# A nanobody against a bacterial head-tail adaptor protein

A phenylalanine sat at the centre of this site on a bacterial head-tail adaptor protein, on a strand that ran from a proline to a pair of arginines. The structures and binding outcomes described here were all computed, not measured.

Target sequence: MALAAGTLRETVLIEQQQETRNALGETTVAWVPFATRRASVESISYQEQERRKQIGGTGTFVVRCRFVDGITGKMRVKWSSRSDRLLYIASVVERGHRDEHELTCDEKAT

Starting nanobody: DVQLVESGGGSVQAGGSLRLSCAASGRTSSIDTMAWFRQAPGKEREFVVAILWDDGGASYADSVKGRFTISVDNAKDTVYLQMNSLKPEDTAVYYCAANGNGYVPEEYFDYWGLGTQVTVSS

Modelled complex:
Amino acid sequence: MALAAGTLRETVLIEQQQETRNALGETTVAWVPFATRRASVESISYQEQERRKQIGGTGTFVVRCRFVDGITGKMRVKWSSRSDRLLYIASVVERGHRDEHELTCDEKAT
Amino acid sequence: DVQLVESGGGSVQAGGSLRLSCAASGRTSSIDTMAWFRQAPGKEREFVVAILWDDGGASYADSVKGRFTISVDNAKDTVYLQMNSLKPEDTAVYYCAANGNGYVPEEYFDYWGLGTQVTVSS
């Protein structure tokens, strides 16, 4: 099912982790931009959160956007249109044939 | 092809403001994302802000959030970057860039301006 543009009210920046070396030669990890998209961001109801726990799932938010190749569960969503709240990706689901992503996210990194 | 031309750079004292413009021409309907990057002397080029061409949704680097505001005027095919509360660390060459795919790392940008110098003195 393709997402209609009018339902994608939020702006998100998907960020990935990148290892860099500092002046001392130490490896550090930073969050760097990966992709920007319009998205819908919806909280998951308490009942649905409990249902997901019963099957080993997690998540407090669902982010939907058009397909972006390369999104992984190691990435996070910066909710740019809502004070840059950070939503950490727990699962990535592709819908249709490269039509859209459904990202289940938690607001606290685990 | 898309051509990008920056303007509006210059020198300002800390706490001041500047407004950069990036005028796009050519096949501008193929643009998905516009971005500003900046490069200070001796530093790697860094992401500043991205904006969705069609409707102006924007995402900012943490270092500029709250001080910089980006906008797009689709009637003029021009992106503006309002830079307020400038600090000496904002001194850099600012580059406008565009792509058709929505990815943000600089290697995914197909079109680049020549850059405009911004200098902020303390």
């Amino acid at each position: 099912m393709a997402l209609a543009a009018g339902t994608l009210r939020e702006t998100v920046l998907i960020e990935q982790q990148q290892e860099t070396r500092n002046a001392l030669g130490e490896t550090t990890v930073a969050w760097v931009p990966f992709a920007t998209r319009r998205a819908s961001v919806e909280s998951i109801s308490y009942q649905e959160q409990e249902r997901r726990k019963q099957i080993g799932g997690t998540g407090t938010f669902v982010v939907r956007c058009r397909f972006v190749d390369g999104i992984t569960g190691k990435m996070r969503v910066k909710w740019s249109s809502r004070s840059d709240r950070l939503l950490y990706i727990a699962s990535v689901v592709e819908r249709g044939h490269r039509d859209e992503h459904e990202l289940t996210c938690d607001e606290k990194a685990t | 092809d898309v051509q990008l031309v920056e303007s509006g750079g210059g020198s300002v004292q800390a706490g001041g403001s500047l407004r950069l413009s990036c005028a796009a021409s050519g096949r501008t309907s193929s643009i998905d994302t516009m971005a500003w990057f900046r490069q200070a002397p001796g530093k790697e080029r860094e992401f500043v802000v991205a904006i969705l061409w069609d409707d102006g949704g924007a995402s900012y680097a943490d270092s500029v959030k709250g001080r910089f505001t980006i906008s797009v005027d689709n009637a003029k095919d021009t992106v503006y970057l309002q830079m307020n509360s400038l600090k000496p660390e904002d001194t850099a060459v600012y580059y406008c860039a565009a792509n058709g795919n929505g990815y943000v790392p600089e290697e995914y940008f197909d079109y680049w301006g020549l850059g405009t110098q911004v200098t902020v003195s303390s």

Numbering runs sequentially along each chain, with no antibody scheme. At the start, the binder's CDR3 lay against that phenylalanine, target F34, while binder D32 and D55 formed salt bridges with target R37 and R38. Each round applied swaps to the binder, and the variant was compared with the parent, the best design up to then.

## The binder loops along the F34 strand

Round 1 made T33N/G102V. Binder T33 had grazed target T36, and G102 had shared a backbone hydrogen bond with it. With these swaps, predicted binding came out far weaker than for the parent. No reliable pose emerged. A branched valine may have crowded the close backbone approach, though T33N could also have been responsible.

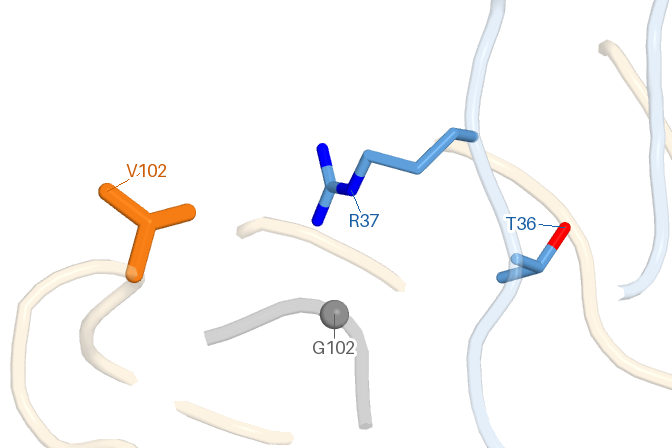
G102V laid onto the parent's pose near target T36 and R37, with the old side chain gray, the new one orange and target residues blue. Only one of the repeated predictions is pictured each time, with dashes for its possible hydrogen bonds; only those that persist from model to model count as bonds in the text.

Round 2 made S59Q/N101H. Binder S59 had rested on target L13 and hydrogen-bonded to S80, while N101 had brushed target R37. The variant showed sharply reduced binding in the prediction. Its placement was uncertain, so neither larger side chain could be singled out.

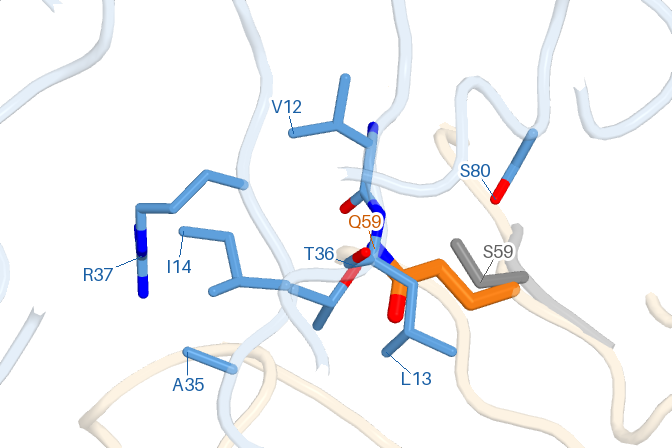
S59Q laid onto the parent's pose near target L13, T36 and S80.

Round 3 made G57D/N101E/V104D. Binder G57 had lightly touched target T11 and R38, and N101 had brushed R37. Binder V104 had covered target P33 through T36, with a backbone hydrogen bond to F34. The bottom line was much poorer predicted binding, with no dependable pose. Burying a carboxylate against a largely nonpolar patch was one plausible cost among the three swaps.

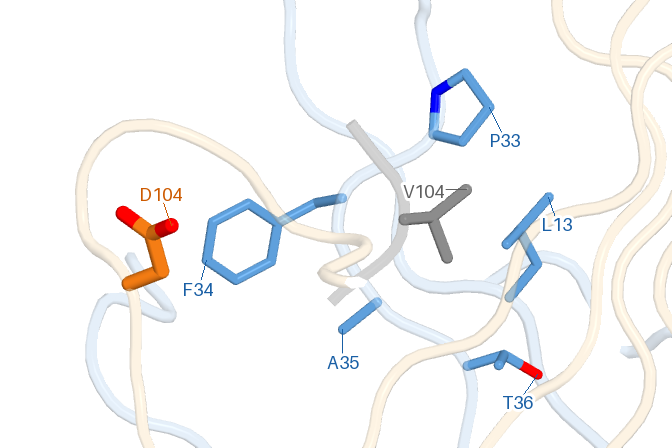
V104D laid onto the parent's pose beside target P33, F34, A35 and T36.

Round 4 made V104L alone, replacing the valine that lay over target P33 through T36. With leucine, predicted binding came out stronger, and the variant became the parent. L104 kept target P33, F34 and A35 and the backbone bond, but left T36. Binder S59 gained a hydrogen bond to target T36 as G102 lost its own, and binder L52 lost target R38. The longer aliphatic side chain may have fitted the patch better, although the contacts alone did not show why.

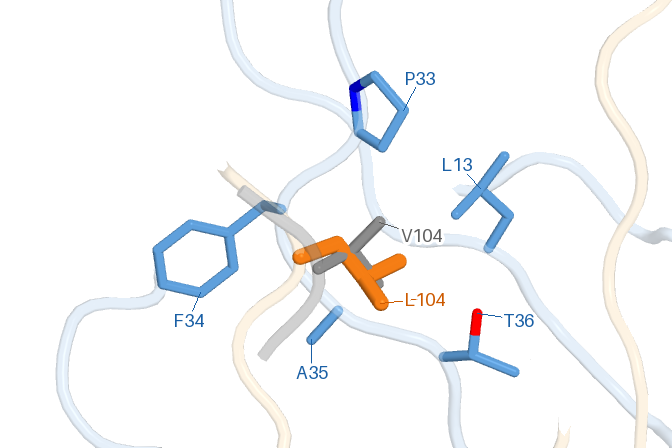
V104L beside target L13, P33, F34, A35 and T36.

## CDR1, CDR2 and the target's arginines

Round 5 made L52V, where the leucine had leaned on target T36 and R37. The variant showed reduced binding in the model. V52 only skimmed target T36, suggesting that the shorter side chain lost useful contact in this parent.

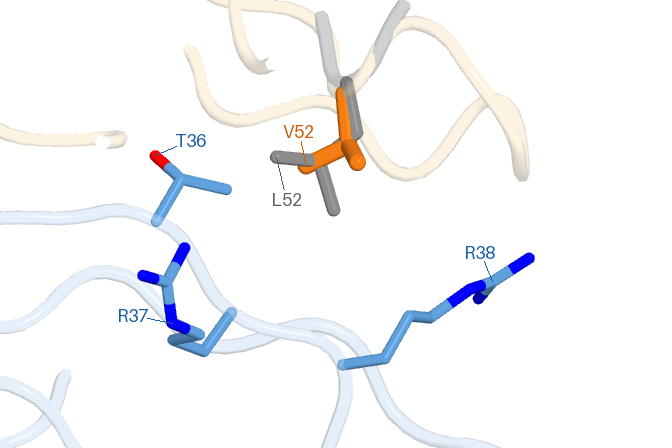
L52V near target T36, R37 and R38.

Round 6 made D55Q/G102L. Binder D55 had lain against target R38 in a salt bridge, and G102 had lightly touched target F34 through R37. The bottom line was far poorer predicted binding. No pose could be trusted; losing the charge, crowding the strand or both could have accounted for it.

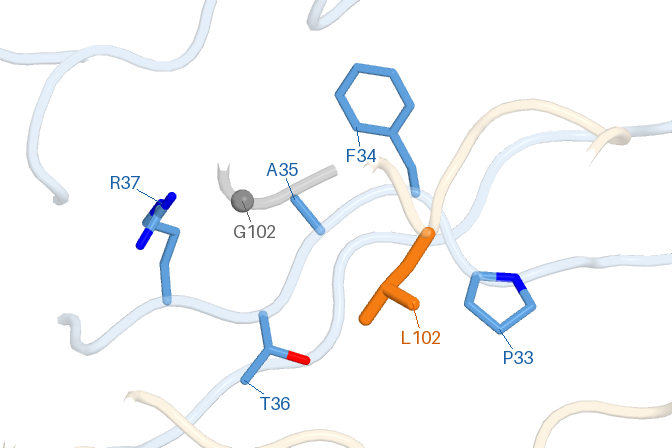
G102L laid onto the parent's pose along target P33 through R37.

Round 7 made D32Y/D55E, replacing the aspartates paired with target R37 and R38 respectively. With these swaps, predicted binding came out far stronger, and both were carried forward. E55 kept the bridge to target R38, while Y32 only grazed T36 through R38. Binder N101 gained a backbone-mediated hydrogen bond to target R37, and L52 moved from R37 to R38. The hydrogen bond to target T36 passed from binder S59 back to G102. Glutamate's extra reach may have let the loops settle better, but neither swap was tested alone.

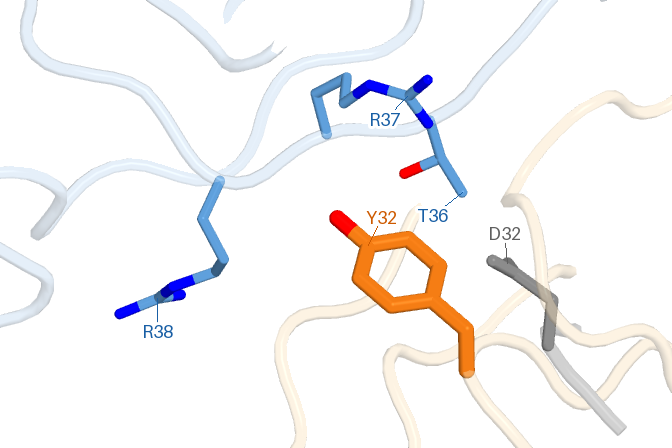
D32Y near target T36, R37 and R38.

Round 8 made L52V/E55D/Y103K. Binder L52 and E55 had both engaged target R38. Binder Y103 had rested on target A35 and V68 and hydrogen-bonded to the D69 backbone. The variant showed greatly reduced predicted binding and no credible pose. Shortening two CDR2 side chains may have loosened the hold on target R38, with the lysine's share unknown.

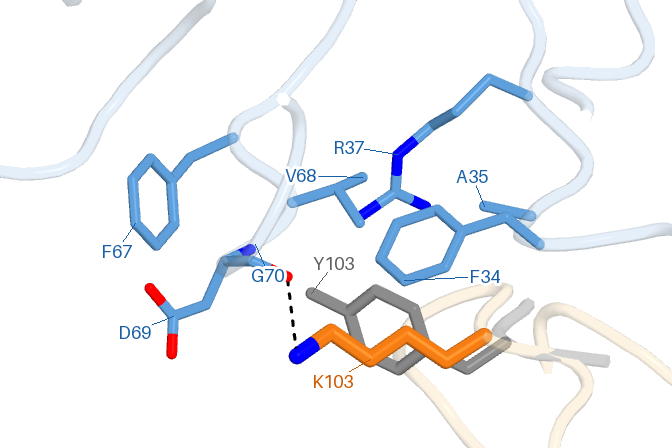
Y103K near target F34, A35, V68 and D69.

## The flanks at target T11 and V68

Round 9 made G57I/G102Q/Y103F. Binder G57 had skimmed target T11 and R38, G102 had bonded to the T36 backbone, and Y103 had touched A35, V68 and D69. The bottom line was much poorer predicted binding, without a reliable placement. Both glycines had gained bulk and the tyrosine had lost its hydroxyl, so the cause stayed open.

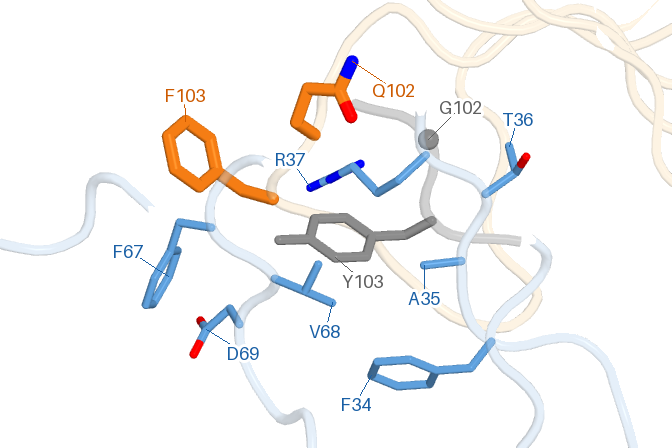
Y103F and G102Q laid onto the parent's pose near target F34, T36, V68 and D69.

Round 10 made Y32D/Y103K/L104V. Binder Y32 had grazed target T36 through R38, Y103 had touched A35, V68 and D69, and L104 had covered P33 through T36. With these swaps, predicted binding came out about equal, and the parent was retained. D32 bridged target R37 and R66, and binder E55 switched from R38 to R66. K103 touched target F34, V68 and D69, while V104 held P33 through A35. Binder S59 lost its bond to target S80. Gains and losses may have cancelled.

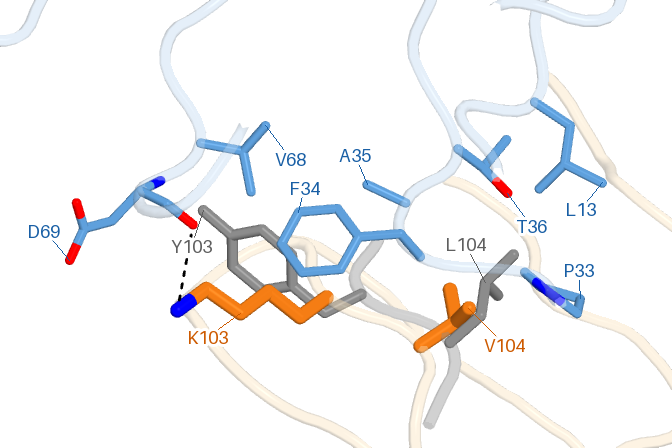
L104V and Y103K near target P33, F34, V68 and D69.

Round 11 made G57F alone, at the glycine lying lightly against target T11 and R38. The variant showed strongly reduced binding in the prediction. F57 settled on target T11, and binder K65 lost some contact with target D84, which hardly explained so large a drop. CDR2 may have needed glycine's small size or backbone freedom, consistent with rounds 3 and 9.

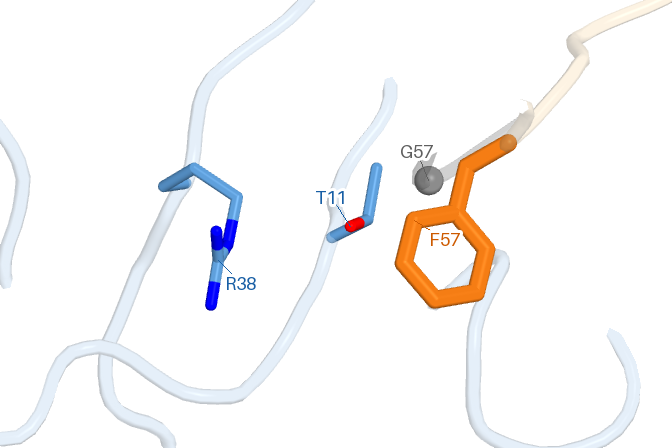
G57F near target T11 and R38.

Round 12 made Y103K alone, removing the ring that had rested on target A35 and V68 and bonded to the D69 backbone. The bottom line was poorer predicted binding. K103 kept that bond and lay against target D69, but lost A35 and V68, while binder S59 gained a hydrogen bond to target T36. The lost nonpolar contact was a likely cost, which the other swaps in round 10 had apparently offset.

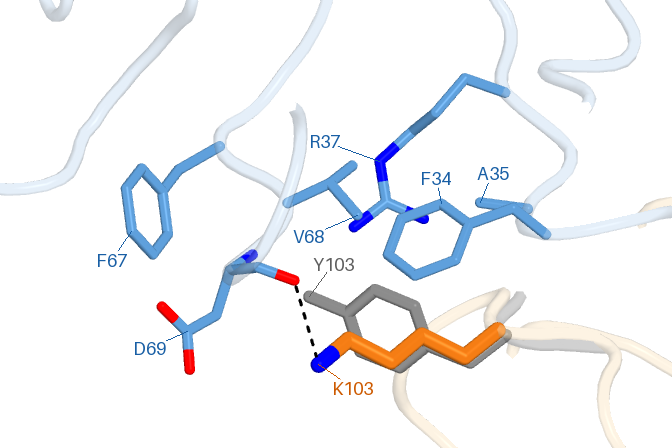
Y103K near target A35, V68 and D69.

## Around target T36 and R66

Round 13 made S59F/G102K/L104Y. Binder S59 had touched target L13 and bonded to S80, G102 had bonded to the T36 backbone, and L104 had covered P33 through T36. With these swaps, predicted binding came out weaker. The pose shifted: F59 kept target L13 without the S80 bond, K102 pressed against T36 and kept its backbone bond, and Y104 reached L13 and hydrogen-bonded to T36. The salt bridges from binder E55 to target R38 and binder D62 to target K78 disappeared. The added bulk seemed to buy local contact at the expense of these charge pairs.

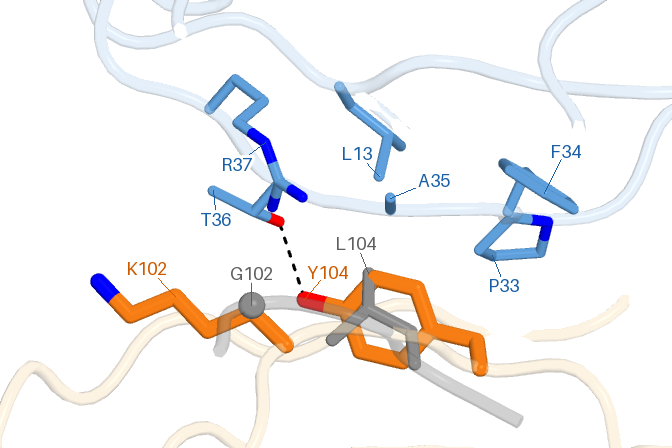
L104Y and G102K near target L13, F34, T36 and R37.

Round 14 made Y32K/T33I/G102S. Binder Y32 had grazed target T36 through R38, T33 had rested on T36, and G102 had bonded to its backbone. The variant showed far lower predicted binding, and no pose was dependable. A lysine facing the target's arginines could have been repelled, though either other swap might have contributed.

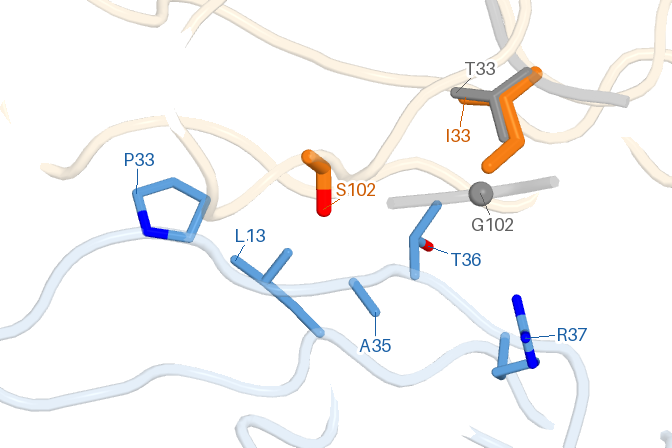
G102S and T33I laid onto the parent's pose near target A35, T36 and R37.

Round 15 made Y32D/L52V/Y103R. Binder Y32 had brushed target T36 through R38, L52 had leaned on R38, and Y103 had touched A35, V68 and D69. The bottom line was improved predicted binding, and this variant became the parent. D32 bridged target R37 and R66, V52 rested on T36, and R103 lay against F34. Binder E55 traded its bridge to target R38 for one to R66 and bonded to the R38 backbone, while binder S59 lost its bond to target S80. Both acids engaging target R66 may have helped, but that also occurred in round 10 without a net gain. No swap could take the credit, and L52V alone had been unfavorable in an earlier parent.

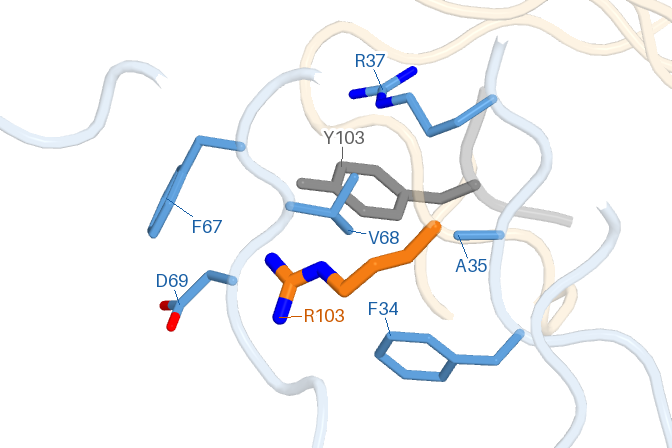
Y103R near target F34, A35, V68 and D69.

Round 16 made S59T/G102R. Binder S59 had touched target L13 and hydrogen-bonded to T36, and G102 had skimmed F34 through R37 and V68. With these swaps, predicted binding came out far weaker. T59 kept the serine's contacts. R102 reached target V68 and the F67 backbone but pressed its positive charge against R37. Binder D32 and E55 both lost target R66, although E55 gained a bridge to R37. Repulsion and the disturbed salt bridges pointed to the arginine as the likelier cause.

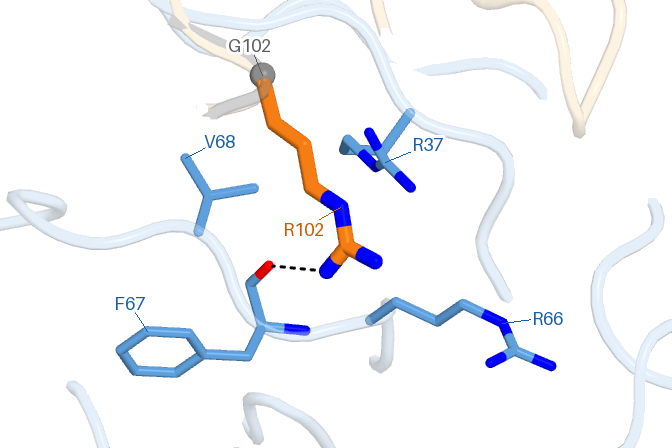
G102R near target R37, R66, F67 and V68.

Round 17 made G57A/G102F. Binder G57 had lightly touched target T11, T36 and R38, and G102 had skimmed F34 through R37 and V68. The variant showed greatly reduced predicted binding, with no trustworthy pose. Either position may have lacked room for a side chain.

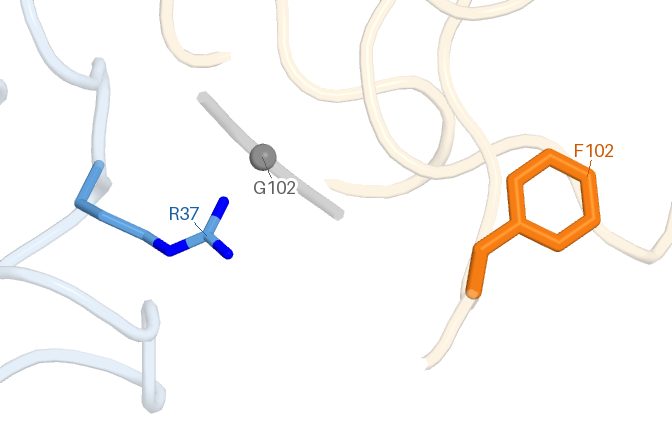
G102F laid onto the parent's pose near target R37.

## What this target wants from a binder

The best design came from round 15 and differed from the start by L52V/D55E/Y103R/V104L. Its predicted binding was far stronger than the starting design's, and its interface was modelled with confidence.

Final nanobody: DVQLVESGGGSVQAGGSLRLSCAASGRTSSIDTMAWFRQAPGKEREFVVAIVWDEGGASYADSVKGRFTISVDNAKDTVYLQMNSLKPEDTAVYYCAANGNGRLPEEYFDYWGLGTQVTVSS

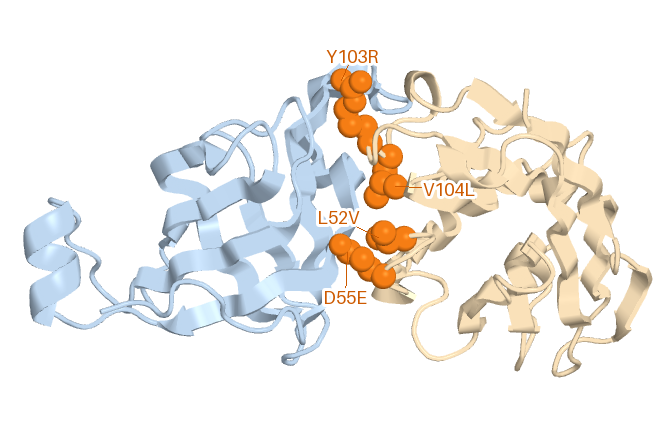
The final complex, with the target pale blue, the binder pale orange and the side chains that differ from the start as orange spheres.

The predictions favored an aliphatic side chain at binder position 104, with leucine ahead of valine when swapped alone, covering target P33 through A35 and bonding to the F34 backbone. Binder F47 and P105 completed that patch but were never varied. Neither were binder D62 and K65, which paired with target K78 and D84.

Facing target R37, R38 and R66, the predictions favored acids: glutamate at binder 55 and, in the best design, aspartate at 32, although tyrosine also served there. A small serine at binder 59 suited target L13 and T36. Binder 52 and 103 depended on context, with valine and arginine favored only in combination with D32.

The predictions argued against adding positive charge beside target R37, placing an acid at binder 104, or replacing binder G57 or G102. Every variant that changed either glycine fared worse, though only G57F was tested alone, and the case for G102 rested on combined swaps.